User: I have a minibinder and its target, an IrrE N-terminal-like domain-containing protein.

Target: MMLPDKIKIAGVNYAVERAEELNNDPGDMGECIYQKALIRIKSNMAMDKQHQTFIHEMIHACIEEAGFGEQDEDFVNRVSIILHQVLKDNDFAWLKSE

Starting design: MSKRLKAFLEALAEALRSYIRQMTEDDEDMDEETIEEIVEIIIEILKEARSKAFQYLEELEEEQ

This is the structural model for those sequences.
């Protein structure tokens, strides 16, 4: 399943790009460029890893849009892993009952 | 709940709705009401966990 091409965060539409190289550091898996409202995800990764990395960058954007002046990478890692696991491992079929 | 933590959770809820909507656009049983319930449950799970991470965000706001 492919990544979304955009996502709305705090009323701001962030574009989502898959890229062969990132602007920050060649070793990074993703980046969030707040001033451009842009999330870039390295494309040479397994799809599950692309989604995990996307959720990681999405959380960075949520923190920035909430007005925090600093971010803790450990916090973002912990929350993104939990959210990705919940979203991947559950289909929520029990909520779709009629 | 602190002002910035509330703003973070609201931004996260909106982002999760957008993400889930796009990931499930081909699923006819996944309507907006269901998506909102899923997101509400996820947010409540995060709040109930009371992780050190959420306490950390509250401490950051008090410092800033």
């Amino acid at each position: 399943m492919m990544l979304p091409d955009k996502i709305k965060i705090a009323g701001v539409n962030y574009a989502v790009e898959r890229a062969e190289e990132l602007n920050n550091d060649p070793g990074d898996m993703g980046e969030c460029i707040y001033q451009k409202a842009l999330i870039r995800i390295k494309s040479n990764m397994a799809m599950d890893k692309q989604h995990q990395t996307f959720i990681h960058e999405m959380i960075h954007a949520c923190i920035e849009e909430a007005g925090f002046g600093e971010q803790d990478e450990d916090f973002v890692n912990r929350v993104s892993i939990i959210l990705h696991q919940v979203l991947k491992d559950n289909d929520f079929a029990w909520l779709k009952s009629e | 709940m602190s002002k910035r933590l509330k703003a973070f959770l609201e931004a996260l809820a909106e982002a999760l709705r957008s993400y889930i909507r796009q990931m499930t656009e081909d699923d006819e049983d996944m309507d907006e009401e269901t998506i909102e319930e899923i997101v509400e449950i996820i947010i409540e799970i995060l709040k109930e966990a009371r992780s050190k991470a959420f306490q950390y965000l509250e401490e950051l706001e008090e410092e800033q």

How does the design sit?

Expert: The structures and binding effects here are all predictions from computer-generated interfaces, not measurements. The binder lays three helices against a largely hydrophobic surface. In helix 1, Phe8 and Leu12 lie around the target's Cys62, and Tyr19 hydrogen-bonds to the target's His51. Helix 2 runs along the target's Leu83, Val86, Phe92 and Leu95, while helix 3 covers its Phe68 and Phe75. Each variant is compared with the template, meaning the best design so far.

User: Take histidine in place of Ile38, which sits in helix 2 against the target's Phe92 and Leu95. Does it bind better or worse?

Expert: Better; predicted binding improves, and this becomes the template. His38 keeps both neighbours, while binder Ile20 shifts from the target's Leu87 to Phe92. A flat, partly polar ring may suit this spot, though the contacts give no clear explanation.

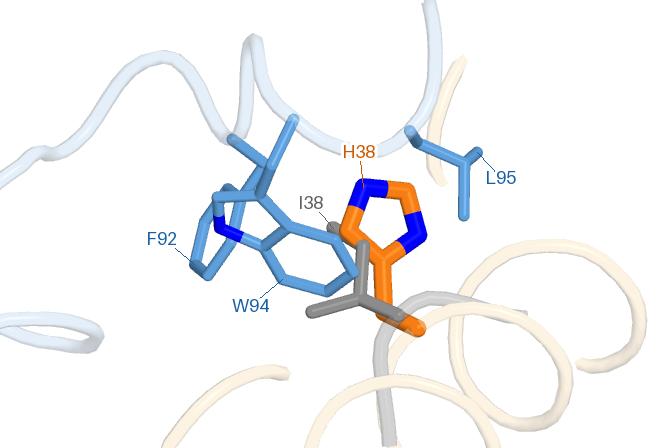
Histidine in place of Ile38 by target Phe92, Trp94 and Leu95, with the old side chain gray, the new one orange and target residues blue. Throughout, dashed lines are the polar contacts of just the one model drawn; the text goes by what most predictions agree on, which may be fewer bonds.

User: Thr24 in helix 1 only grazes the target's Phe92. With isoleucine in its place, is binding tighter, looser or the same?

Expert: Much looser, as modelled. Ile24 merely brushes the target's Phe92 and Lys96, and binder Leu46 loses the target's Leu83. The added grease seems to find little to cover, but the size of the drop is unexplained.

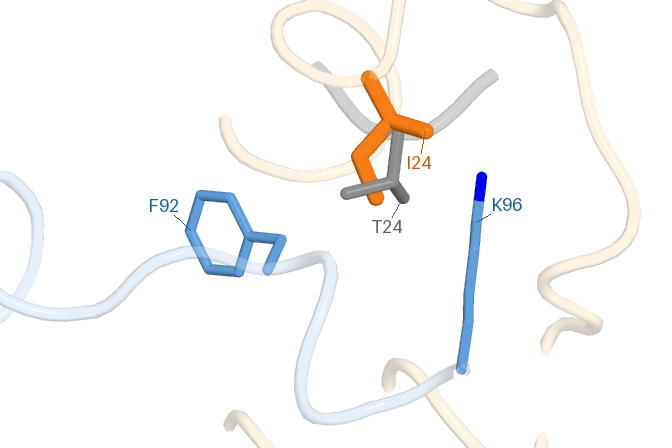
Isoleucine in place of Thr24, with target Phe92 and Lys96.

User: Phe8 in helix 1 nestles among the target's Ile59, Cys62, Ile63 and Phe75. Does methionine in its place enhance binding?

Expert: No, predicted binding is greatly diminished. Met8 keeps the target's Cys62 and Ile63 and adds Ala66, but loses Ile59 and Phe75. A slim, flexible chain probably fills this hollow less well than a ring.

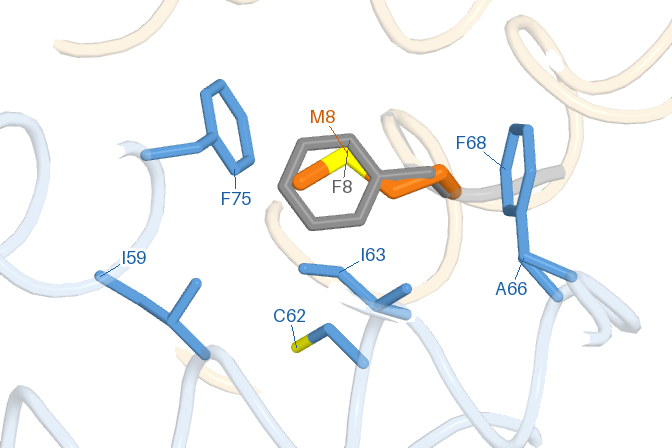
Methionine in place of Phe8, with target Ile59, Cys62, Ile63, Ala66 and Phe75.

User: Leu46 in helix 2 rests on the target's Val79, Ile82 and Leu83. Is asparagine in its place better or worse?

Expert: Worse; computed binding drops. Asn46 still meets the target's Ile82 and Leu83 but misses Val79. Its amide likely gives up water without finding hydrogen-bond partners among these hydrocarbon side chains.

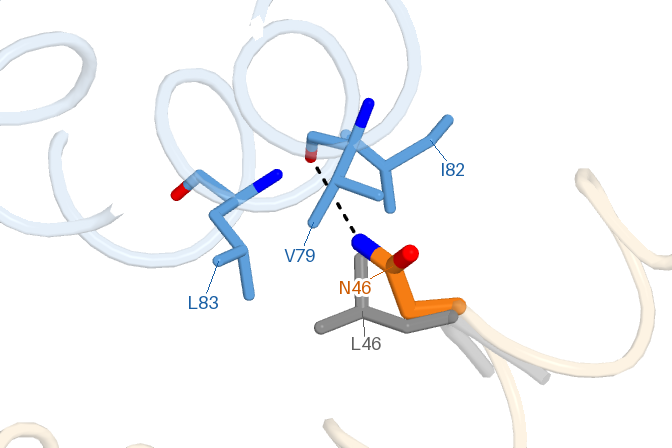
Asparagine in place of Leu46, with target Val79, Ile82 and Leu83.

User: Now combine leucine in place of Phe8, aspartate in place of Leu46 and tryptophan in place of Leu57. The first two sit on the patches just described, and Leu57 in helix 3 touches the target's Phe75. Your verdict?

Expert: Far looser in the prediction, with no reliable placement of the binder. A charge on a hydrophobic patch is a plausible cause, but the edits cannot be separated.

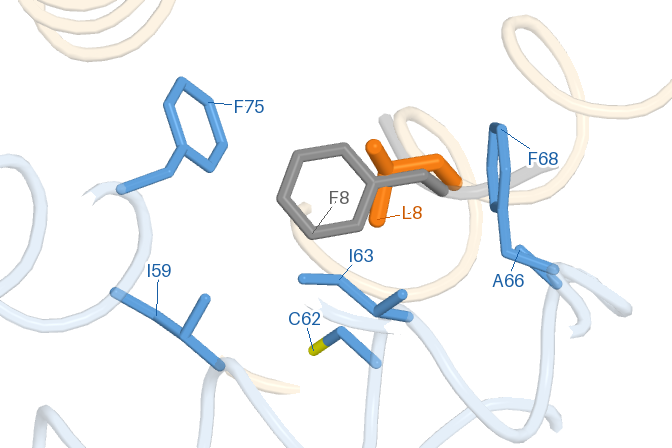
Leucine in place of Phe8, with target Ile59, Cys62, Ile63 and Phe75.

User: Besides its hydrogen bond, Tyr19 contacts the target's Pro4, His51, Phe54 and Leu87. Is binding enhanced by asparagine in its place?

Expert: No, it is expected to fall sharply, and the bound arrangement becomes uncertain. Asparagine can form hydrogen bonds, but is probably too short and polar to bridge these residues as the ring does.

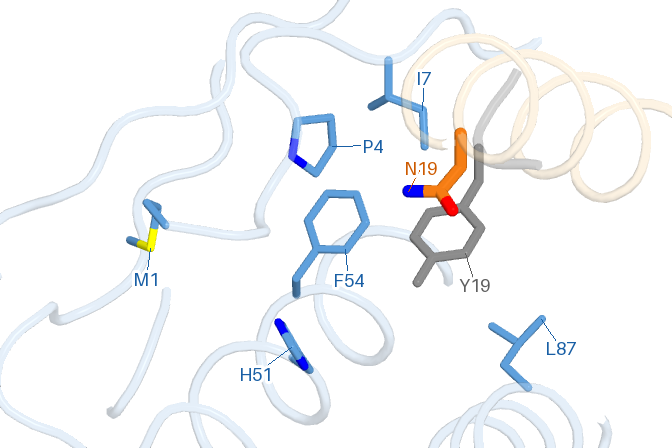
Asparagine in place of Tyr19, with target Pro4, His51, Phe54 and Leu87.

User: Consider lysine in place of Ala11, tyrosine in place of Leu16 and phenylalanine in place of Tyr56. In helix 1, Ala11 touches the target's Cys62 and Leu16 its Leu83; Tyr56 in helix 3 has no consistent partner. Better or worse?

Expert: Far worse by prediction, with no dependable structure of the complex. Lysine may not fit where alanine lies close to the target, though the other edits could contribute.

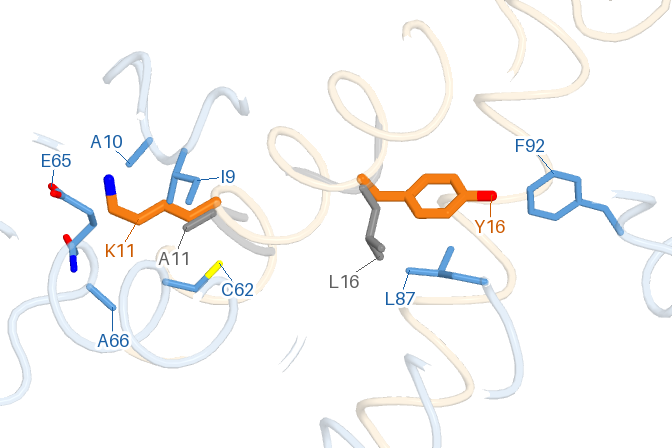
Tyrosine in place of Leu16 and lysine in place of Ala11, laid onto the earlier design's pose, with target Ala10, Cys62, Glu65, Leu87 and Phe92.

User: What about glutamine in place of Leu12, phenylalanine in place of Tyr19 and tryptophan in place of Ala53? Leu12 meets the target's Cys62, Tyr19 bonds to its His51, and Ala53 in helix 3 makes no lasting contact.

Expert: Much looser, as computed, and the binder's position is unresolved. The variant puts an amide in a hydrophobic spot, removes a hydrogen-bonding hydroxyl and adds bulk. Any of these might matter.

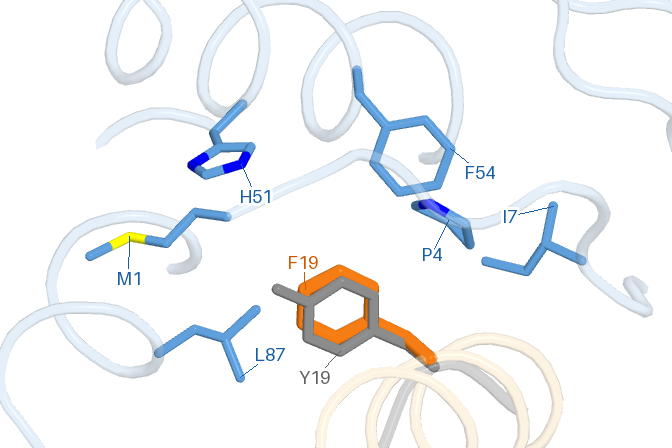
Phenylalanine in place of Tyr19, with target Pro4, His51, Phe54 and Leu87.

User: Does lysine in place of Leu12, against the target's Cys62, enhance binding on its own?

Expert: No, modelled binding is severely diminished, and no trustworthy pose emerges. With the target's Met58, Val79 and Leu83 nearby, lysine would likely bury a charge with nothing to balance it.

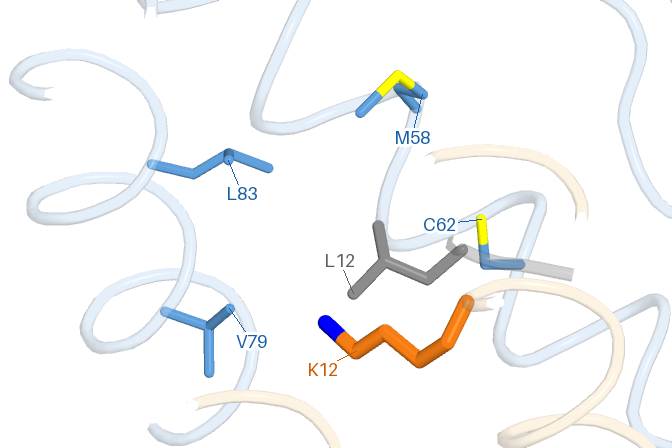
Lysine in place of Leu12, laid onto the earlier design's pose, with target Met58, Cys62, Val79 and Leu83.

User: Suppose I order phenylalanine in place of both Ala7 and Ile20 in helix 1, plus glutamine in place of Ile41 in helix 2. They currently touch the target's Ala66, Phe92 and Leu95, respectively. Better or worse?

Expert: Worse; predicted binding drops. Phe7 stays on the target's Ala66, and Phe20 spreads across its Leu87, Phe92 and Trp94. However, Gln41 and His38 both lack contact with the target's Leu95. Losses along helix 2 may outweigh the larger ring's gains, but no edit is isolated.

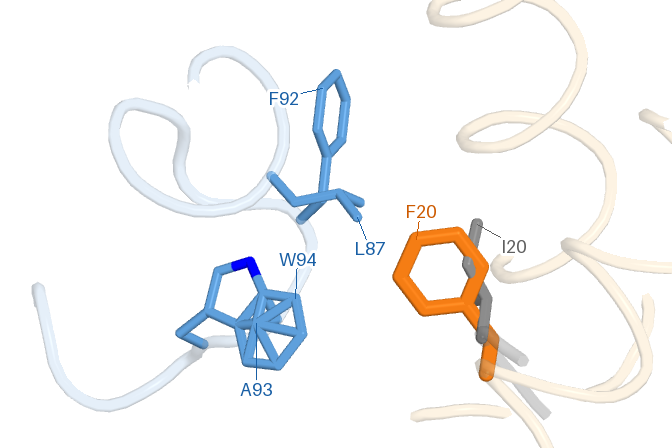
Phenylalanine in place of Ile20, with target Leu87, Phe92 and Trp94.

User: Give a verdict on glutamate in place of Leu46, over the target's Val79, Ile82 and Leu83.

Expert: Far looser, the prediction says. Of those target residues, Glu46 retains only Leu83. Together with the asparagine variant, this suggests that the patch disfavors polar groups, and a negative charge especially.

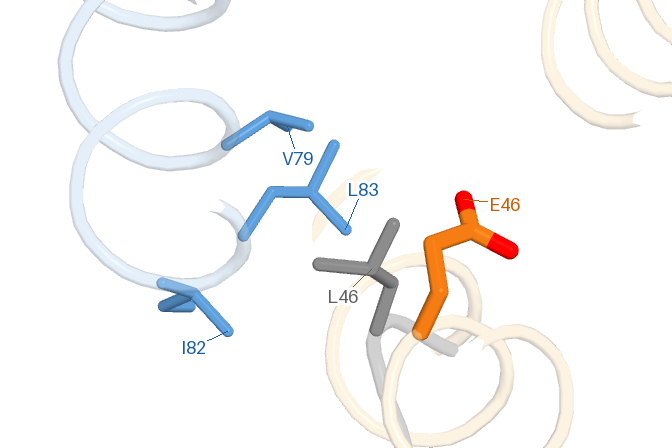
Glutamate in place of Leu46, with target Val79, Ile82 and Leu83.

User: Is binding enhanced by glutamate in place of Ala53, the helix 3 residue without a regular target partner?

Expert: Yes, computed binding is enhanced, and the edit joins His38 in the template. Glu53 lies against the target's Phe75 and forms a salt bridge with its Arg78, although binder Leu46 slips off the target's Leu83. Unlike at position 46, the carboxylate finds an opposite charge, which probably explains the gain.

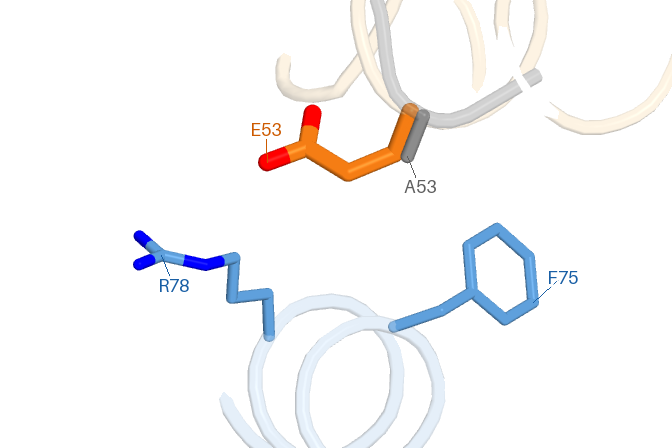
Glutamate in place of Ala53, with target Phe75 and Arg78.

User: Leu16 in helix 1 now contacts the target's Leu83 and Leu87. Is tyrosine in its place, alone, better or worse?

Expert: Worse; binding is expected to drop. Tyr16 keeps both neighbours, but binder Ala15 loses its backbone hydrogen bond to the target's Lys8, and binder Ser18 also leaves that lysine. The larger ring may nudge helix 1 out of alignment with the target's strand.

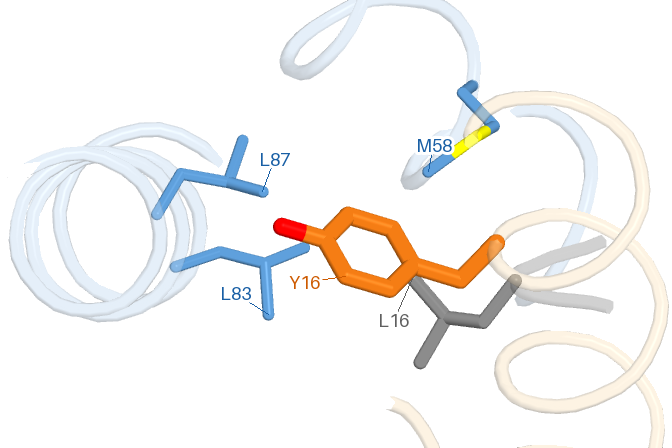
Tyrosine in place of Leu16, with target Met58, Leu83 and Leu87.

User: Asp31 sits in a loop, with no persistent target contact. With threonine in its place, tighter, looser or the same?

Expert: About the same, as modelled, so the template stays. Thr31 also finds no stable partner, which likely explains the indifference. Binder Leu46 regains the target's Leu83 without evident benefit.

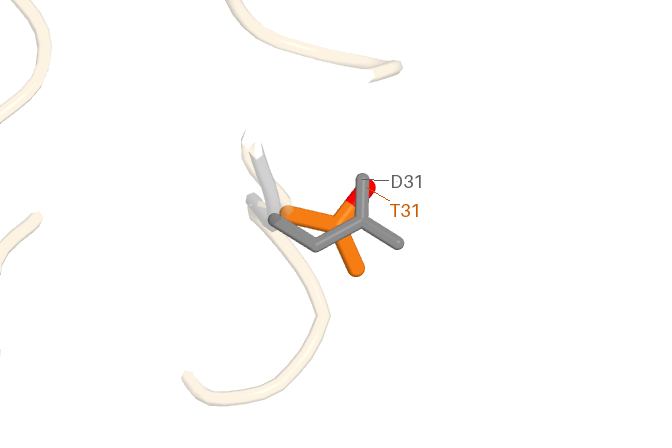
Threonine in place of Asp31, with no target residue close enough to draw.

User: Gln22 in helix 1 touches the target's Pro4 and hydrogen-bonds to the backbone of its Lys6. Does tyrosine in its place enhance binding?

Expert: No, predicted binding is essentially unaltered, and Gln22 stays. Tyr22 lies along the target's Met1 through Pro4, bonding to the backbone of Met2 and Leu3 instead. This looks like an even trade of contacts.

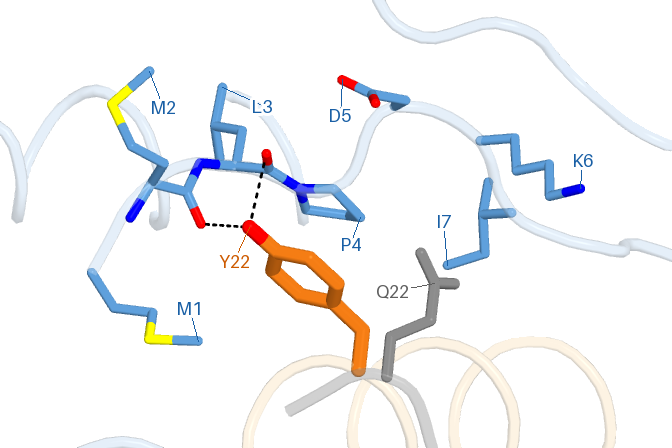
Tyrosine in place of Gln22, with target Met1 through Ile7.

User: Take alanine in place of Met23, phenylalanine in place of Leu57 and alanine in place of Glu61. Met23 in helix 1 touches the target's Pro4. In helix 3, Leu57 meets the target's Phe68 and Phe75, while Glu61 has no settled contact. Better or worse?

Expert: Better; modelled binding improves, and all three enter the template. Phe57 keeps both aromatic neighbours and reaches the target's Ile63, Ala61 settles on its Phe68, and Ala23 meets its Met1. Fuller hydrophobic packing under helix 3 is a plausible reason, though no single edit can take the credit.

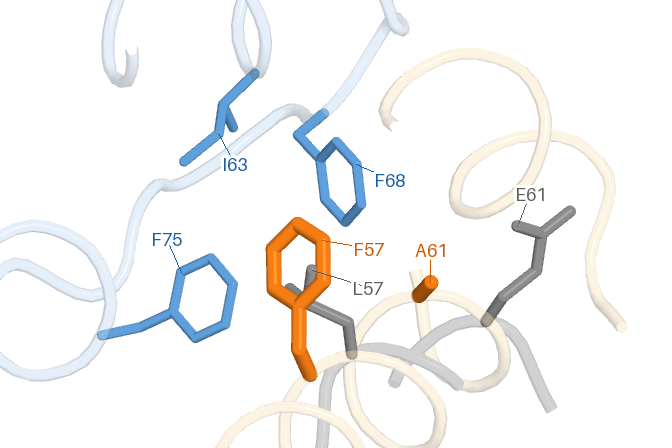
Phenylalanine in place of Leu57 and alanine in place of Glu61, with target Ile63, Phe68 and Phe75.

User: Leu5 in helix 1 just skims the target's Phe68. What is the verdict on valine in its place?

Expert: Tighter by prediction, so Val5 is carried forward. It too only skims that ring, and the contacts do not explain the gain.

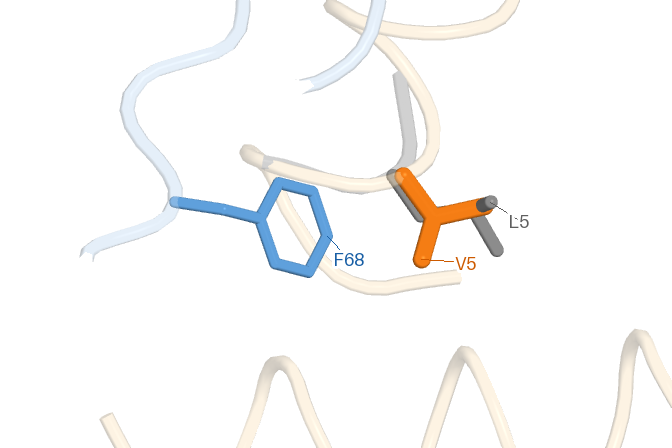
Valine in place of Leu5, with target Phe68.

User: Is binding enhanced by valine in place of Ala61, which rests on the target's Phe68?

Expert: No, computed binding is strongly diminished. Val61 still touches that ring, but binder Arg4 and Gln64 lose their hydrogen bonds to the target's backbone at Gly67 and Gly69, and binder Ile41 leaves the target's Leu95. The branched side chain may wedge the binder away from the target's loop.

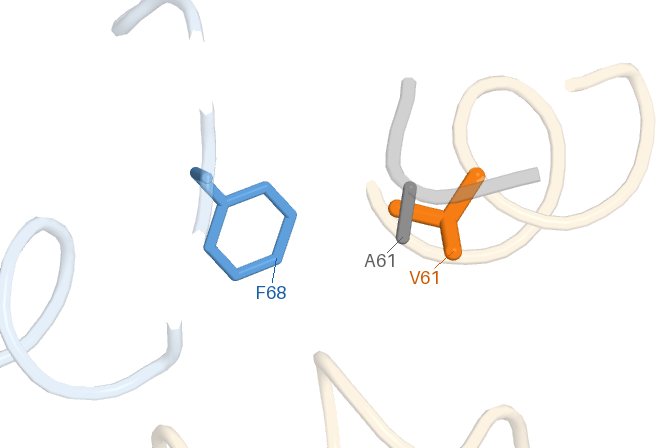
Valine in place of Ala61, with target Phe68.

User: Which design comes out best overall?

Expert: The one carrying Val5, Ala23, His38, Glu53, Phe57 and Ala61. It is predicted to bind far better than the start, and its interface is modelled with confidence.

Final design: MSKRVKAFLEALAEALRSYIRQATEDDEDMDEETIEEHVEIIIEILKEARSKEFQYFEELAEEQ

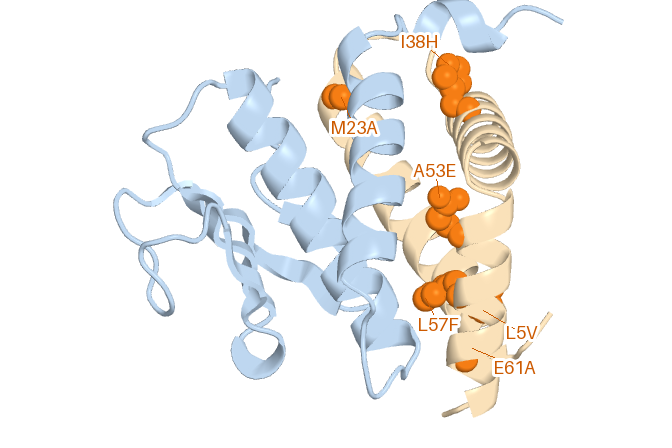
The whole final complex, with the target pale blue, the binder pale orange and side chains that differ from the start as orange spheres.

User: What does this target want from a binder?

Expert: The predictions favor a hydrophobic face with well-placed polar partners. On helix 1, that means a ring at Phe8, leucines at 12 and 16, and Tyr19 reaching the target's His51, with Ala15 close enough to bond to the target's strand. On helix 2, they favor Leu46 over the target's Ile82 and Leu83, and His38 beside its Phe92, whose backbone the histidine hydrogen-bonds to in the final design. On helix 3, they favor Glu53 opposite the target's Arg78, and Phe57 with a small Ala61 around its Phe68, a pair introduced only together with Ala23. Val5 is also favored, for unclear reasons.

They argue against charge at binder position 12, polar or acidic side chains at 46, losing the rings at 8 and 19, isoleucine at 24, and extra bulk at 16 or 61.